Reading a Subunit F Surface, One Variant at a Time

How does a small helical protein hold a surface that is greasy in some places and positively charged in others? That is the problem posed by V-type ATP synthase subunit F from Thermoprotei, the target here. Oily patches call for nonpolar side chains that fill space. Basic side chains call for acids, and exposed backbone calls for polar groups that can hydrogen-bond. The binder is a 92-residue minibinder built from four helices and an acidic tail. No laboratory binding data stand behind this document; structures and effects alike are computed.

Target sequence: MCELSIAAIGSSRLVESFSIIGARTVIVDDPKSEEGLAKVMEAIANYKTVIIEEEIYSNVKEKLESVLSGMRYPPLIVVVPDLKNRGTSRLKDLHELLSVAVGVRLKWPR

Starting design, the first reference: SGSVIIEELIEVLKRILQYMDSKEAREFVRAFMKFLDDGDEDDFIKLNKLLKKVAERNGPKNSEELIQLFIRIIALALQLAADDDDDDDDDQ

This is the structural model for those sequences.
Amino acid sequence: MCELSIAAIGSSRLVESFSIIGARTVIVDDPKSEEGLAKVMEAIANYKTVIIEEEIYSNVKEKLESVLSGMRYPPLIVVVPDLKNRGTSRLKDLHELLSVAVGVRLKWPR
Amino acid sequence: SGSVIIEELIEVLKRILQYMDSKEAREFVRAFMKFLDDGDEDDFIKLNKLLKKVAERNGPKNSEELIQLFIRIIALALQLAADDDDDDDDDQ
Repeated sequence: MCELSIAAIGSSRLVESFSIIGARTVIVDDPKSEEGLAKVMEAIANYKTVIIEEEIYSNVKEKLESVLSGMRYPPLIVVVPDLKNRGTSRLKDLHELLSVAVGVRLKWPR
Repeated sequence: SGSVIIEELIEVLKRILQYMDSKEAREFVRAFMKFLDDGDEDDFIKLNKLLKKVAERNGPKNSEELIQLFIRIIALALQLAADDDDDDDDDQ
């Protein structure tokens, strides 16, 4: 049995794609809903790693942090932004920076 | 800051590549850079499939570590992209 225990919570295709590497995807259509909060709380109780889209995280952050501080073995929380409403130009800037850094820092065949 | 995130991203990438032979490492970085270039969900799916294949051959402990590193590098990359869009382009 793999000890991997990952939930990915959100509504984007990016979050759903984490199922390919074994994450349980949990769809939340309305990030401000009580259903969204309940799904987040269930995930932190049952998974070692919880990936949460930023909008959902911002709506549940204070309650989530309160609950996590009381847990003996809290999960790792990974917040991911949603690309739907943002351009990809900054990703291209990152690509350019990484091309230089890879050539200097990673010493790998090109 | 952006430079701290980039340093962490590079460190995580180094760790990911240690699970790979040179052919796999080249494929992974090419796929990762392509996703960074276009932000396309189809390219992200391809990247996940590559990672899954490497993870499957590495046994359960190494697979868990590799997948955690992958999740972390994606979060770092997306964080960098998001930070730029909140304000003007003050350092671009």

On the target, Leu14, Phe18, Ile20 and Ile21 form one oily patch, with Arg13 at its edge. Leu94, Leu97, Leu98, Ala101 and Val102 form another, leading to Arg105, Leu106, Trp108 and Pro109. Pro81 and Arg90 lie near the binder's tail. Each variant below changes the current reference, and replaces it only where the text says so.

What happens when a lysine on helix 3 and an acid in the tail are changed together, as K52N + D85E?

Prediction: the pair is predicted to impair binding, so the reference stays. Lys52 lies against the target's Ile20, while Asp85 has no lasting partner. Neither new side chain is placed reliably by the model. One possible reason is that the shorter Asn52 covers less of Ile20, but the two changes are not separated.

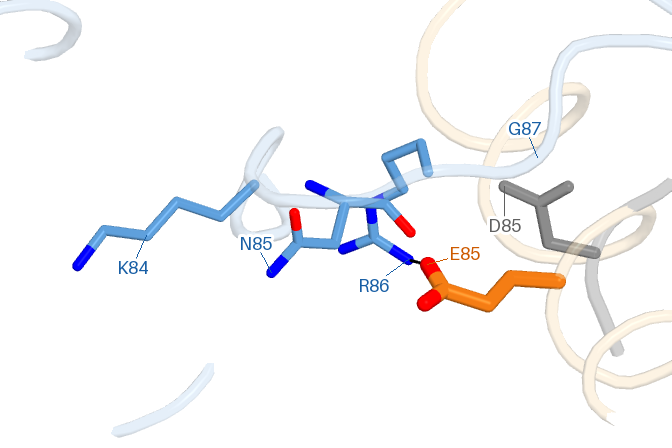
Close-up of D85E near the target's Lys84, Asn85, Arg86 and Gly87, with the old side chain gray, the new one orange and the target blue. These views use one predicted model apiece and draw its polar contacts as dashes; the text counts only contacts that most of the models share.

Helix 1 carries Lys14, and the tail carries Asp84. What does K14L + D84A do?

Prediction: the variant is predicted to be neutral, and the reference is kept. Lys14 rests on the target's Arg105 and Leu106; Leu14 keeps only the Arg105 contact. Ala84 gains a backbone hydrogen bond to Arg90, yet binder Glu7 loses its salt bridge with Arg105. These gains and losses may roughly cancel.

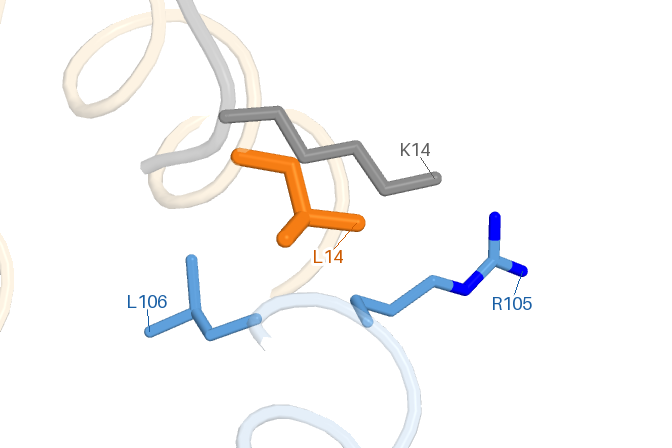
Close-up of K14L beside the target's Arg105 and Leu106.

Now take E41K + I71L, which reverses a charge on helix 3 and reshapes a nonpolar side chain on helix 4. Does the reference gain or lose?

Prediction: it loses; the variant is predicted to be deleterious and is not adopted. Glu41 sits against the target's Arg13, where a lysine would bring like charges together, a plausible cause of harm. Ile71 fills a pocket lined by Ile6, Phe18, Ile51 and Val78. The new side chains have no trustworthy placement, so the blame cannot be divided.

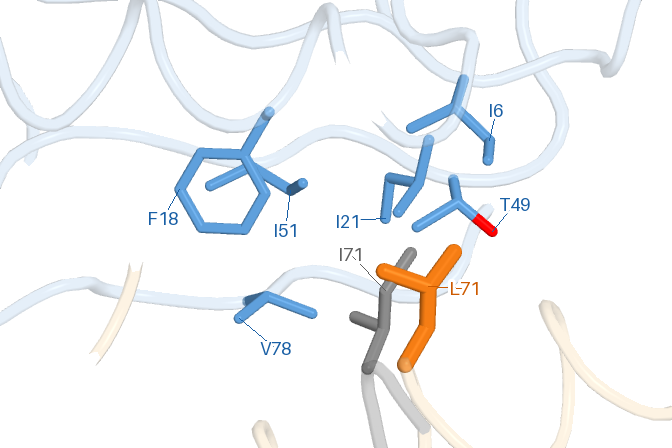
Close-up of I71L among the target's Ile6, Phe18, Ile21, Thr49, Ile51 and Val78.

Three changes come next: I6E on helix 1, with I45V and N48L on helix 3. What is the effect of I6E + I45V + N48L?

Prediction: the trio is predicted to improve binding and becomes the new reference. Glu6 still lies along the target's Leu97, as Ile6 did. Val45 holds Ile20 more loosely than Ile45. Leu48 keeps Asn48's contacts with Ile20 and Ile21 and adds Ser17. A nonpolar side chain should suit those isoleucines better than an amide, though no single change can be credited.

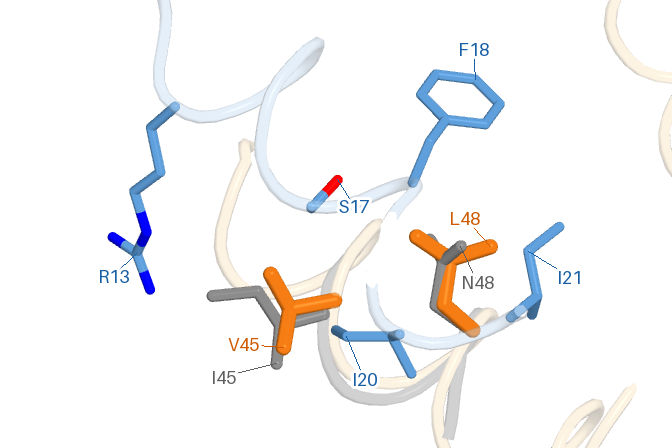
Close-up of N48L and I45V beside the target's Arg13, Ser17, Phe18, Ile20 and Ile21.

Helix 4 supplies both positions in E64K + Q79N. How does swapping an acid for a base, and one amide for a shorter one, turn out?

Prediction: the pair is predicted to be strongly beneficial, and it joins the reference. Lys64 covers the target's Leu4 as Glu64 did, but comes close to the target's Lys48, a like charge. Gln79 has no lasting partner, whereas the side chain of Asn79 hydrogen-bonds to the backbone of Val79. That new bond is the clearer candidate for the gain, but the changes were not tested apart.

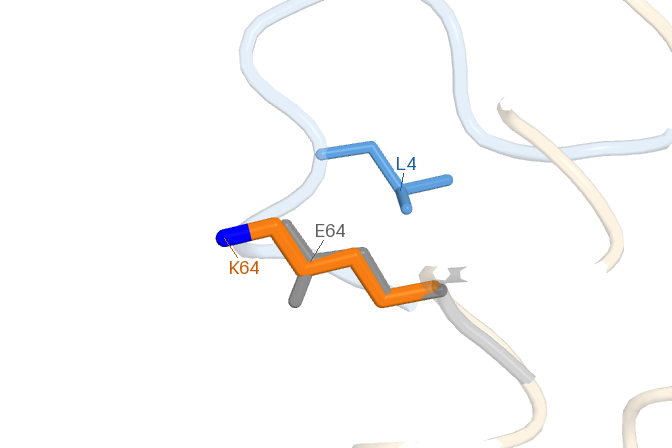
Close-up of E64K beside the target's Leu4.

Two phenylalanines are replaced in F44M + F70E, one on helix 3 and one on helix 4. Can the interface absorb this?

Prediction: not well; the variant is predicted to impair binding, and the reference stands. Met44 keeps Phe44's contacts with the target's Leu14 and Phe18. Glu70 touches Ile21 only lightly where Phe70 lay firmly against it, and a charge is a poor match for that oily neighbor. The whole binder also shifts, and Glu7 loses its salt bridge with Arg105.

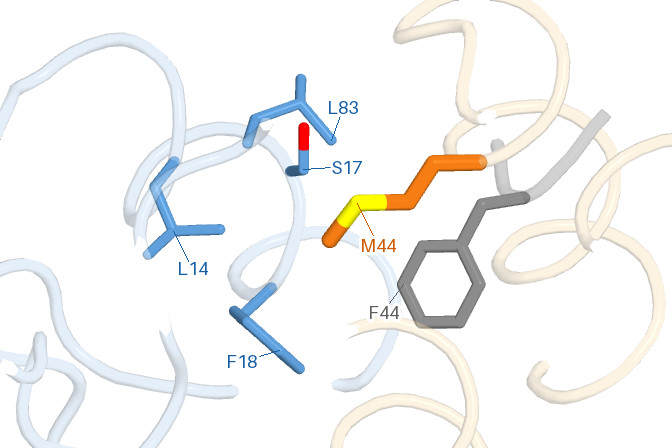
Close-up of F44M beside the target's Leu14, Ser17, Phe18 and Leu83.

Back on helix 1, what follows from L9V + K14R, a trimmed nonpolar side chain and a swap of one base for another?

Prediction: binding is predicted to improve, and both changes enter the reference. Val9 gives up Leu94 but keeps Leu98 on the target. Lys14 made only light contact with Arg105 and Leu106; the side chain of Arg14 hydrogen-bonds to the backbone of Arg105. That bond may outweigh the nearby like charge of Arg105 itself, although Val9 could also contribute.

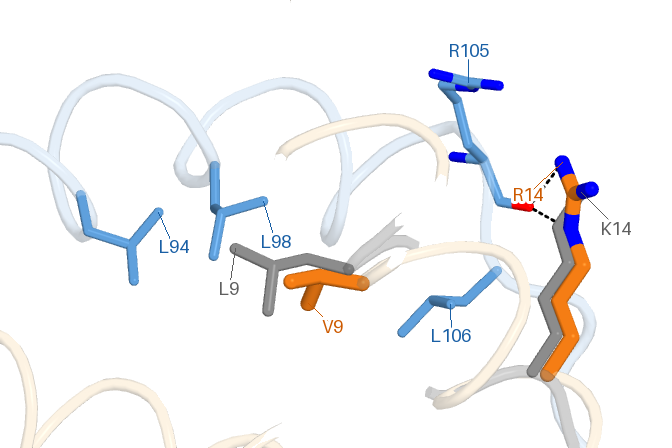
Close-up of K14R and L9V beside the target's Leu94, Leu98, Arg105 and Leu106.

Helix 2 has a small polar Ser22 and a long, flexible Met33. What does S22Y + M33I do?

Prediction: the variant is predicted to impair binding severely, so the reference is unchanged. The side chain of Ser22 hydrogen-bonds to the backbone of the target's Pro109 and rests on Arg110; Tyr22 finds no stable partner. Met33 reaches His95, Leu98, Ser99 and Val102, but Ile33 keeps only the first two. Tyrosine may simply be too bulky for the serine's place, and the shorter reach of isoleucine may add to the harm.

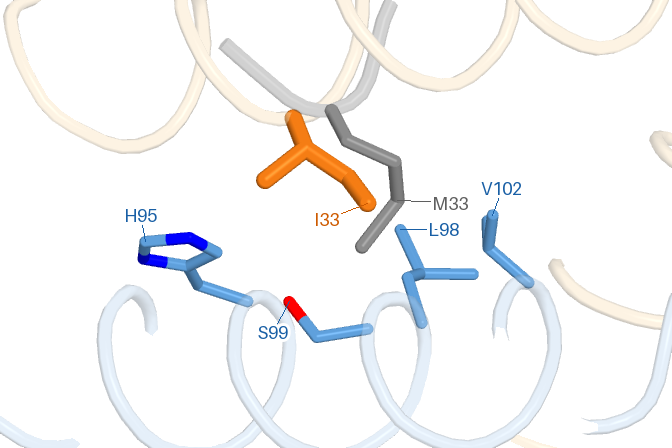
Close-up of M33I beside the target's His95, Leu98, Ser99 and Val102.

Consider R26N + L51H + K64Y, spread over helices 2, 3 and 4. How does the reference respond?

Prediction: the trio is predicted to be highly deleterious and is set aside. Arg26 lies on the target's Trp108, Leu51 on Ile21 and Lys64 on Leu4. None of the replacements is positioned with confidence. Putting the more polar His51 against Ile21 is a likely weakness, but the three effects remain tangled.

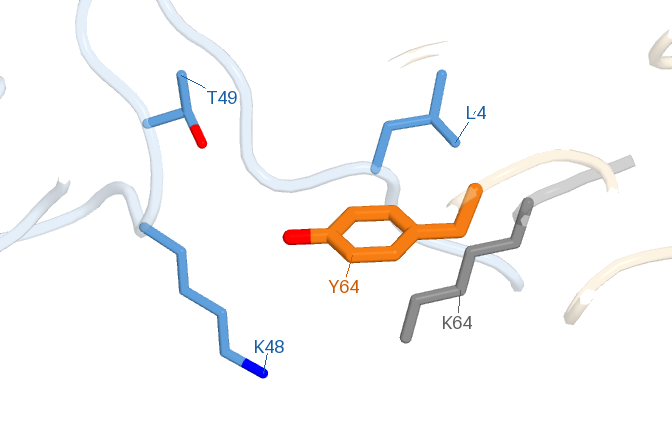
Close-up of K64Y beside the target's Leu4, Lys48 and Thr49.

What if Ser22 becomes nonpolar while helix 3 takes an aromatic and an acid, as in S22I + L48Y + K49E?

Prediction: binding is predicted to be far worse, and the reference remains. Isoleucine cannot supply the side-chain hydrogen bond that Ser22 makes to the backbone of Pro109. Leu48 nestles against the target's Ser17, Ile20 and Ile21, and Lys49 against Ile20. The model gives no dependable position for the new side chains, so their shares of the loss are unknown.

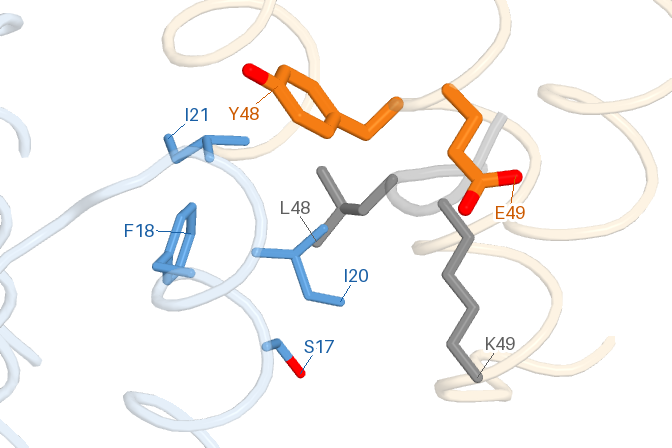
Close-up of L48Y and K49E beside the target's Ser17, Phe18, Ile20 and Ile21.

V45I + A75M + N79W enlarges one side chain on helix 3 and two on helix 4. Does more bulk help?

Prediction: no, the variant is predicted to be deleterious and is not carried forward. Ile45 contacts the target's Ser17 but no longer Arg13 or Ile20. Met75 keeps Val78 and adds Leu76. The side chain of Asn79 hydrogen-bonds to the backbone of Ile77 and Val79, while Trp79 settles on nothing. Losing those polar bonds is a reasonable explanation, if not a proven one.

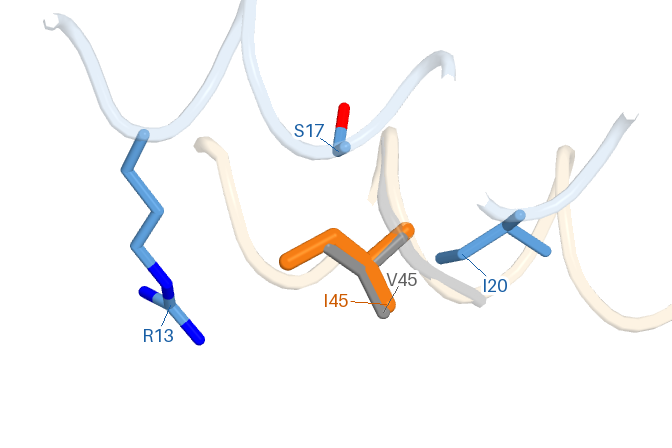
Close-up of V45I beside the target's Arg13, Ser17 and Ile20.

Suppose two acids lose their charge: D37N at the end of helix 2 and E41A at the start of helix 3. What does D37N + E41A bring?

Prediction: the pair is predicted to be neutral, and the reference is retained. Residue 37 loses a backbone hydrogen bond to the target's Lys92 but stays against His95. Ala41 still meets Arg13, though it drops Leu14. Removing the charge beside Arg13 may be tolerable because no like charge takes its place.

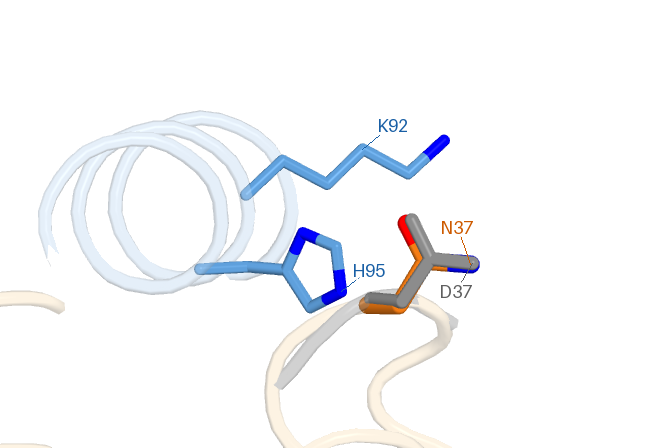
Close-up of D37N beside the target's Lys92 and His95.

Glycine has no side chain, and glutamine has no charge. What becomes of the reference with E6G + D38Q, on helices 1 and 2?

Prediction: the variant is predicted to impair binding and is dropped. Glu6 touches the target's Leu97, Leu98 and Ala101 and forms a salt bridge with Arg105. Gly6 keeps only faint contact with the two leucines. Residue 38 meets Thr88 lightly either way, so the lost salt bridge is the likelier cause.

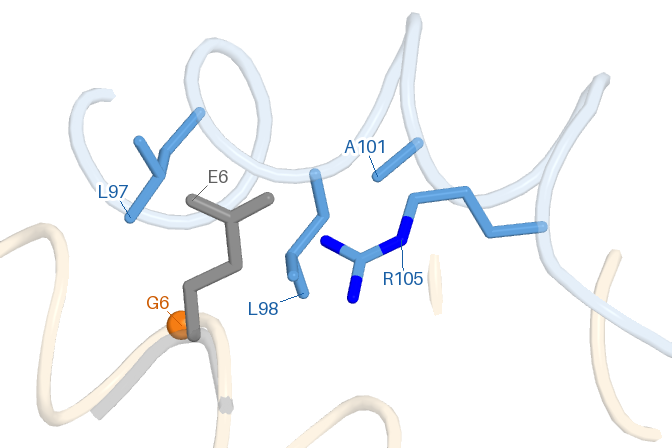
Close-up of E6G beside the target's Leu97, Leu98, Ala101 and Arg105.

L48I + K64E makes a subtle shape change on helix 3 and restores an acid on helix 4. Is the effect equally subtle?

Prediction: it is more than subtle; the variant is predicted to be deleterious, and the reference holds. Yet Ile48 keeps the target's Ser17, Ile20 and Ile21 and even adds Phe18, while Glu64 still covers Leu4. The contacts at the changed positions do not explain the loss. Farther away, binder Leu51 loses Ile21 and Ile74 loses Phe18.

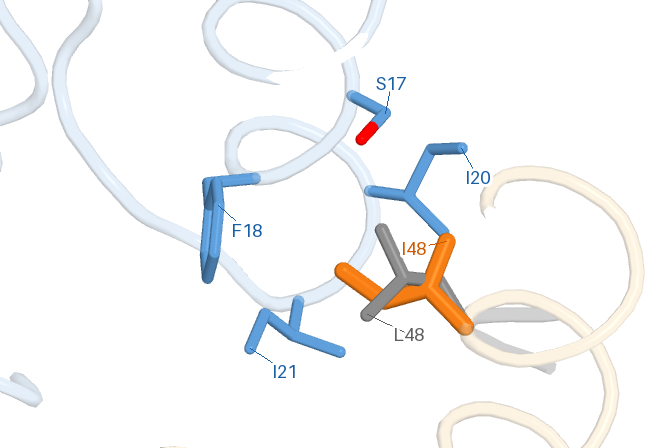
Close-up of L48I beside the target's Ser17, Phe18, Ile20 and Ile21.

Helix 1 exchanges a small side chain for a very large one, and a large one for a smaller one, in V9W + L13V. Which way does the balance tip?

Prediction: heavily toward harm; binding is predicted to be much weaker, and the reference is kept. Trp9 touches the target's Leu94, Leu97 and Leu98, more than Val9 does. Val13 leaves Leu106 for Leu98 and Ala101. Meanwhile Glu6 loses its salt bridge with Arg105. The bulk of tryptophan may disturb its neighbors, so added contact is no guarantee of a better fit.

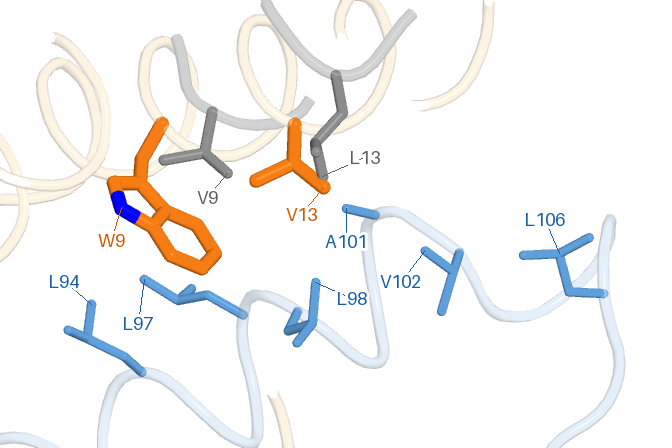
Close-up of V9W and L13V beside the target's Leu94, Leu97, Leu98, Ala101, Val102 and Leu106.

Two helix 3 positions change in D42H + L48F. What is the cost or benefit?

Prediction: a large cost; the variant is predicted to be strongly deleterious and is not adopted. Asp42 forms a salt bridge with the target's Arg13, and histidine lacks the negative charge to do so. Leu48 fits against Ser17, Ile20 and Ile21, where phenylalanine is larger. Neither replacement has a reliable modelled position, so the two effects stay joined.

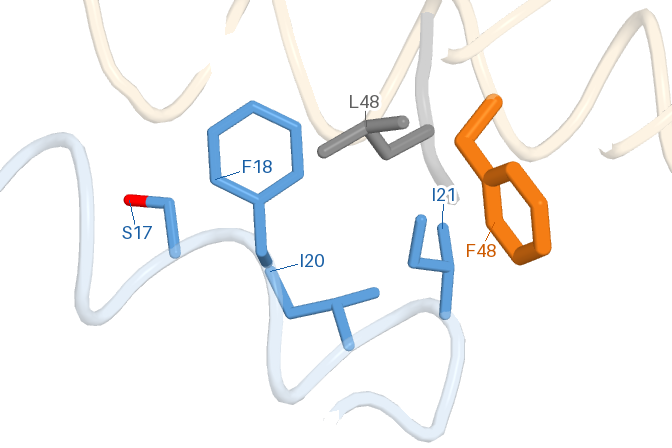
Close-up of L48F beside the target's Ser17, Phe18, Ile20 and Ile21.

Finally, how does the reference fare with L48M + I71H + D86S, on helix 3, helix 4 and the tail?

Prediction: binding is predicted to be severely impaired, and the reference stays as it was. Met48 keeps leucine's contacts and adds the target's Phe18. His71 still touches Ile6 and Phe18, as Ile71 did, but a polar ring suits such oily neighbors poorly, which may matter most. Residue 86 has no lasting partner before or after.

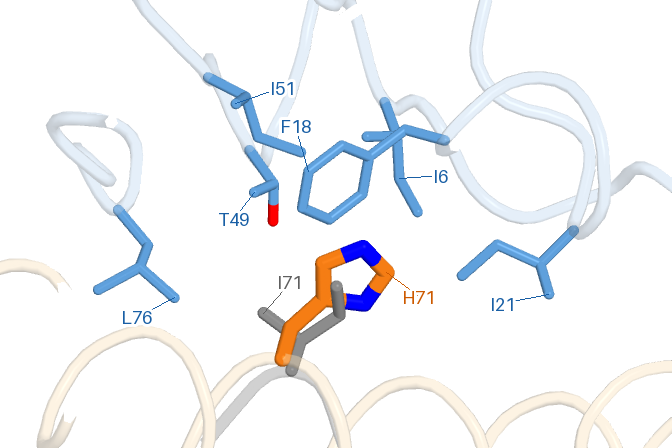
Close-up of I71H among the target's Ile6, Phe18, Ile21, Thr49, Ile51 and Leu76.

The best design is therefore the reference that carries I6E, L9V, K14R, I45V, N48L, E64K and Q79N. It is predicted to bind far better than the starting design.

Final design: SGSVIEEEVIEVLRRILQYMDSKEAREFVRAFMKFLDDGDEDDFVKLLKLLKKVAERNGPKNSKELIQLFIRIIALALNLAADDDDDDDDDQ

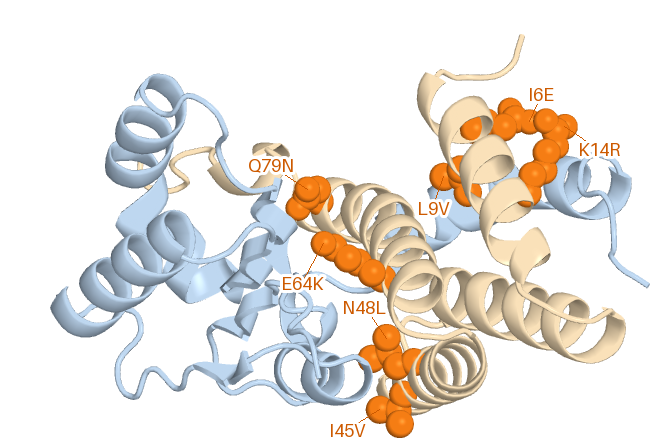
The whole final complex, with the target pale blue, the binder pale orange and the side chains that differ from the start shown as orange spheres.

What does this target want from a binder? Against its Ile20 and Ile21, the predictions favor leucine at binder position 48: isoleucine, methionine, phenylalanine and tyrosine all appear only in losing variants, though always with other changes. Nonpolar side chains also suit positions 51, 70 and 71. Position 71 seems particular, since leucine and histidine both came in losing combinations.

Near the basic residues, acids are favored at binder position 6, facing Arg105, and position 42, facing Arg13. Position 41 appears to tolerate alanine, while lysine there came with a loss. Where the target offers backbone, the favored groups are Arg14, Ser22 and Asn79, each hydrogen-bonding through its side chain. Met33 seems to earn its place by its reach.

The predictions advise against polar or charged groups facing the oily patches, like charges facing Arg13, and bulky replacements at positions 9, 22 and 79. Because every variant combined changes, these are leanings about single positions, not isolated effects.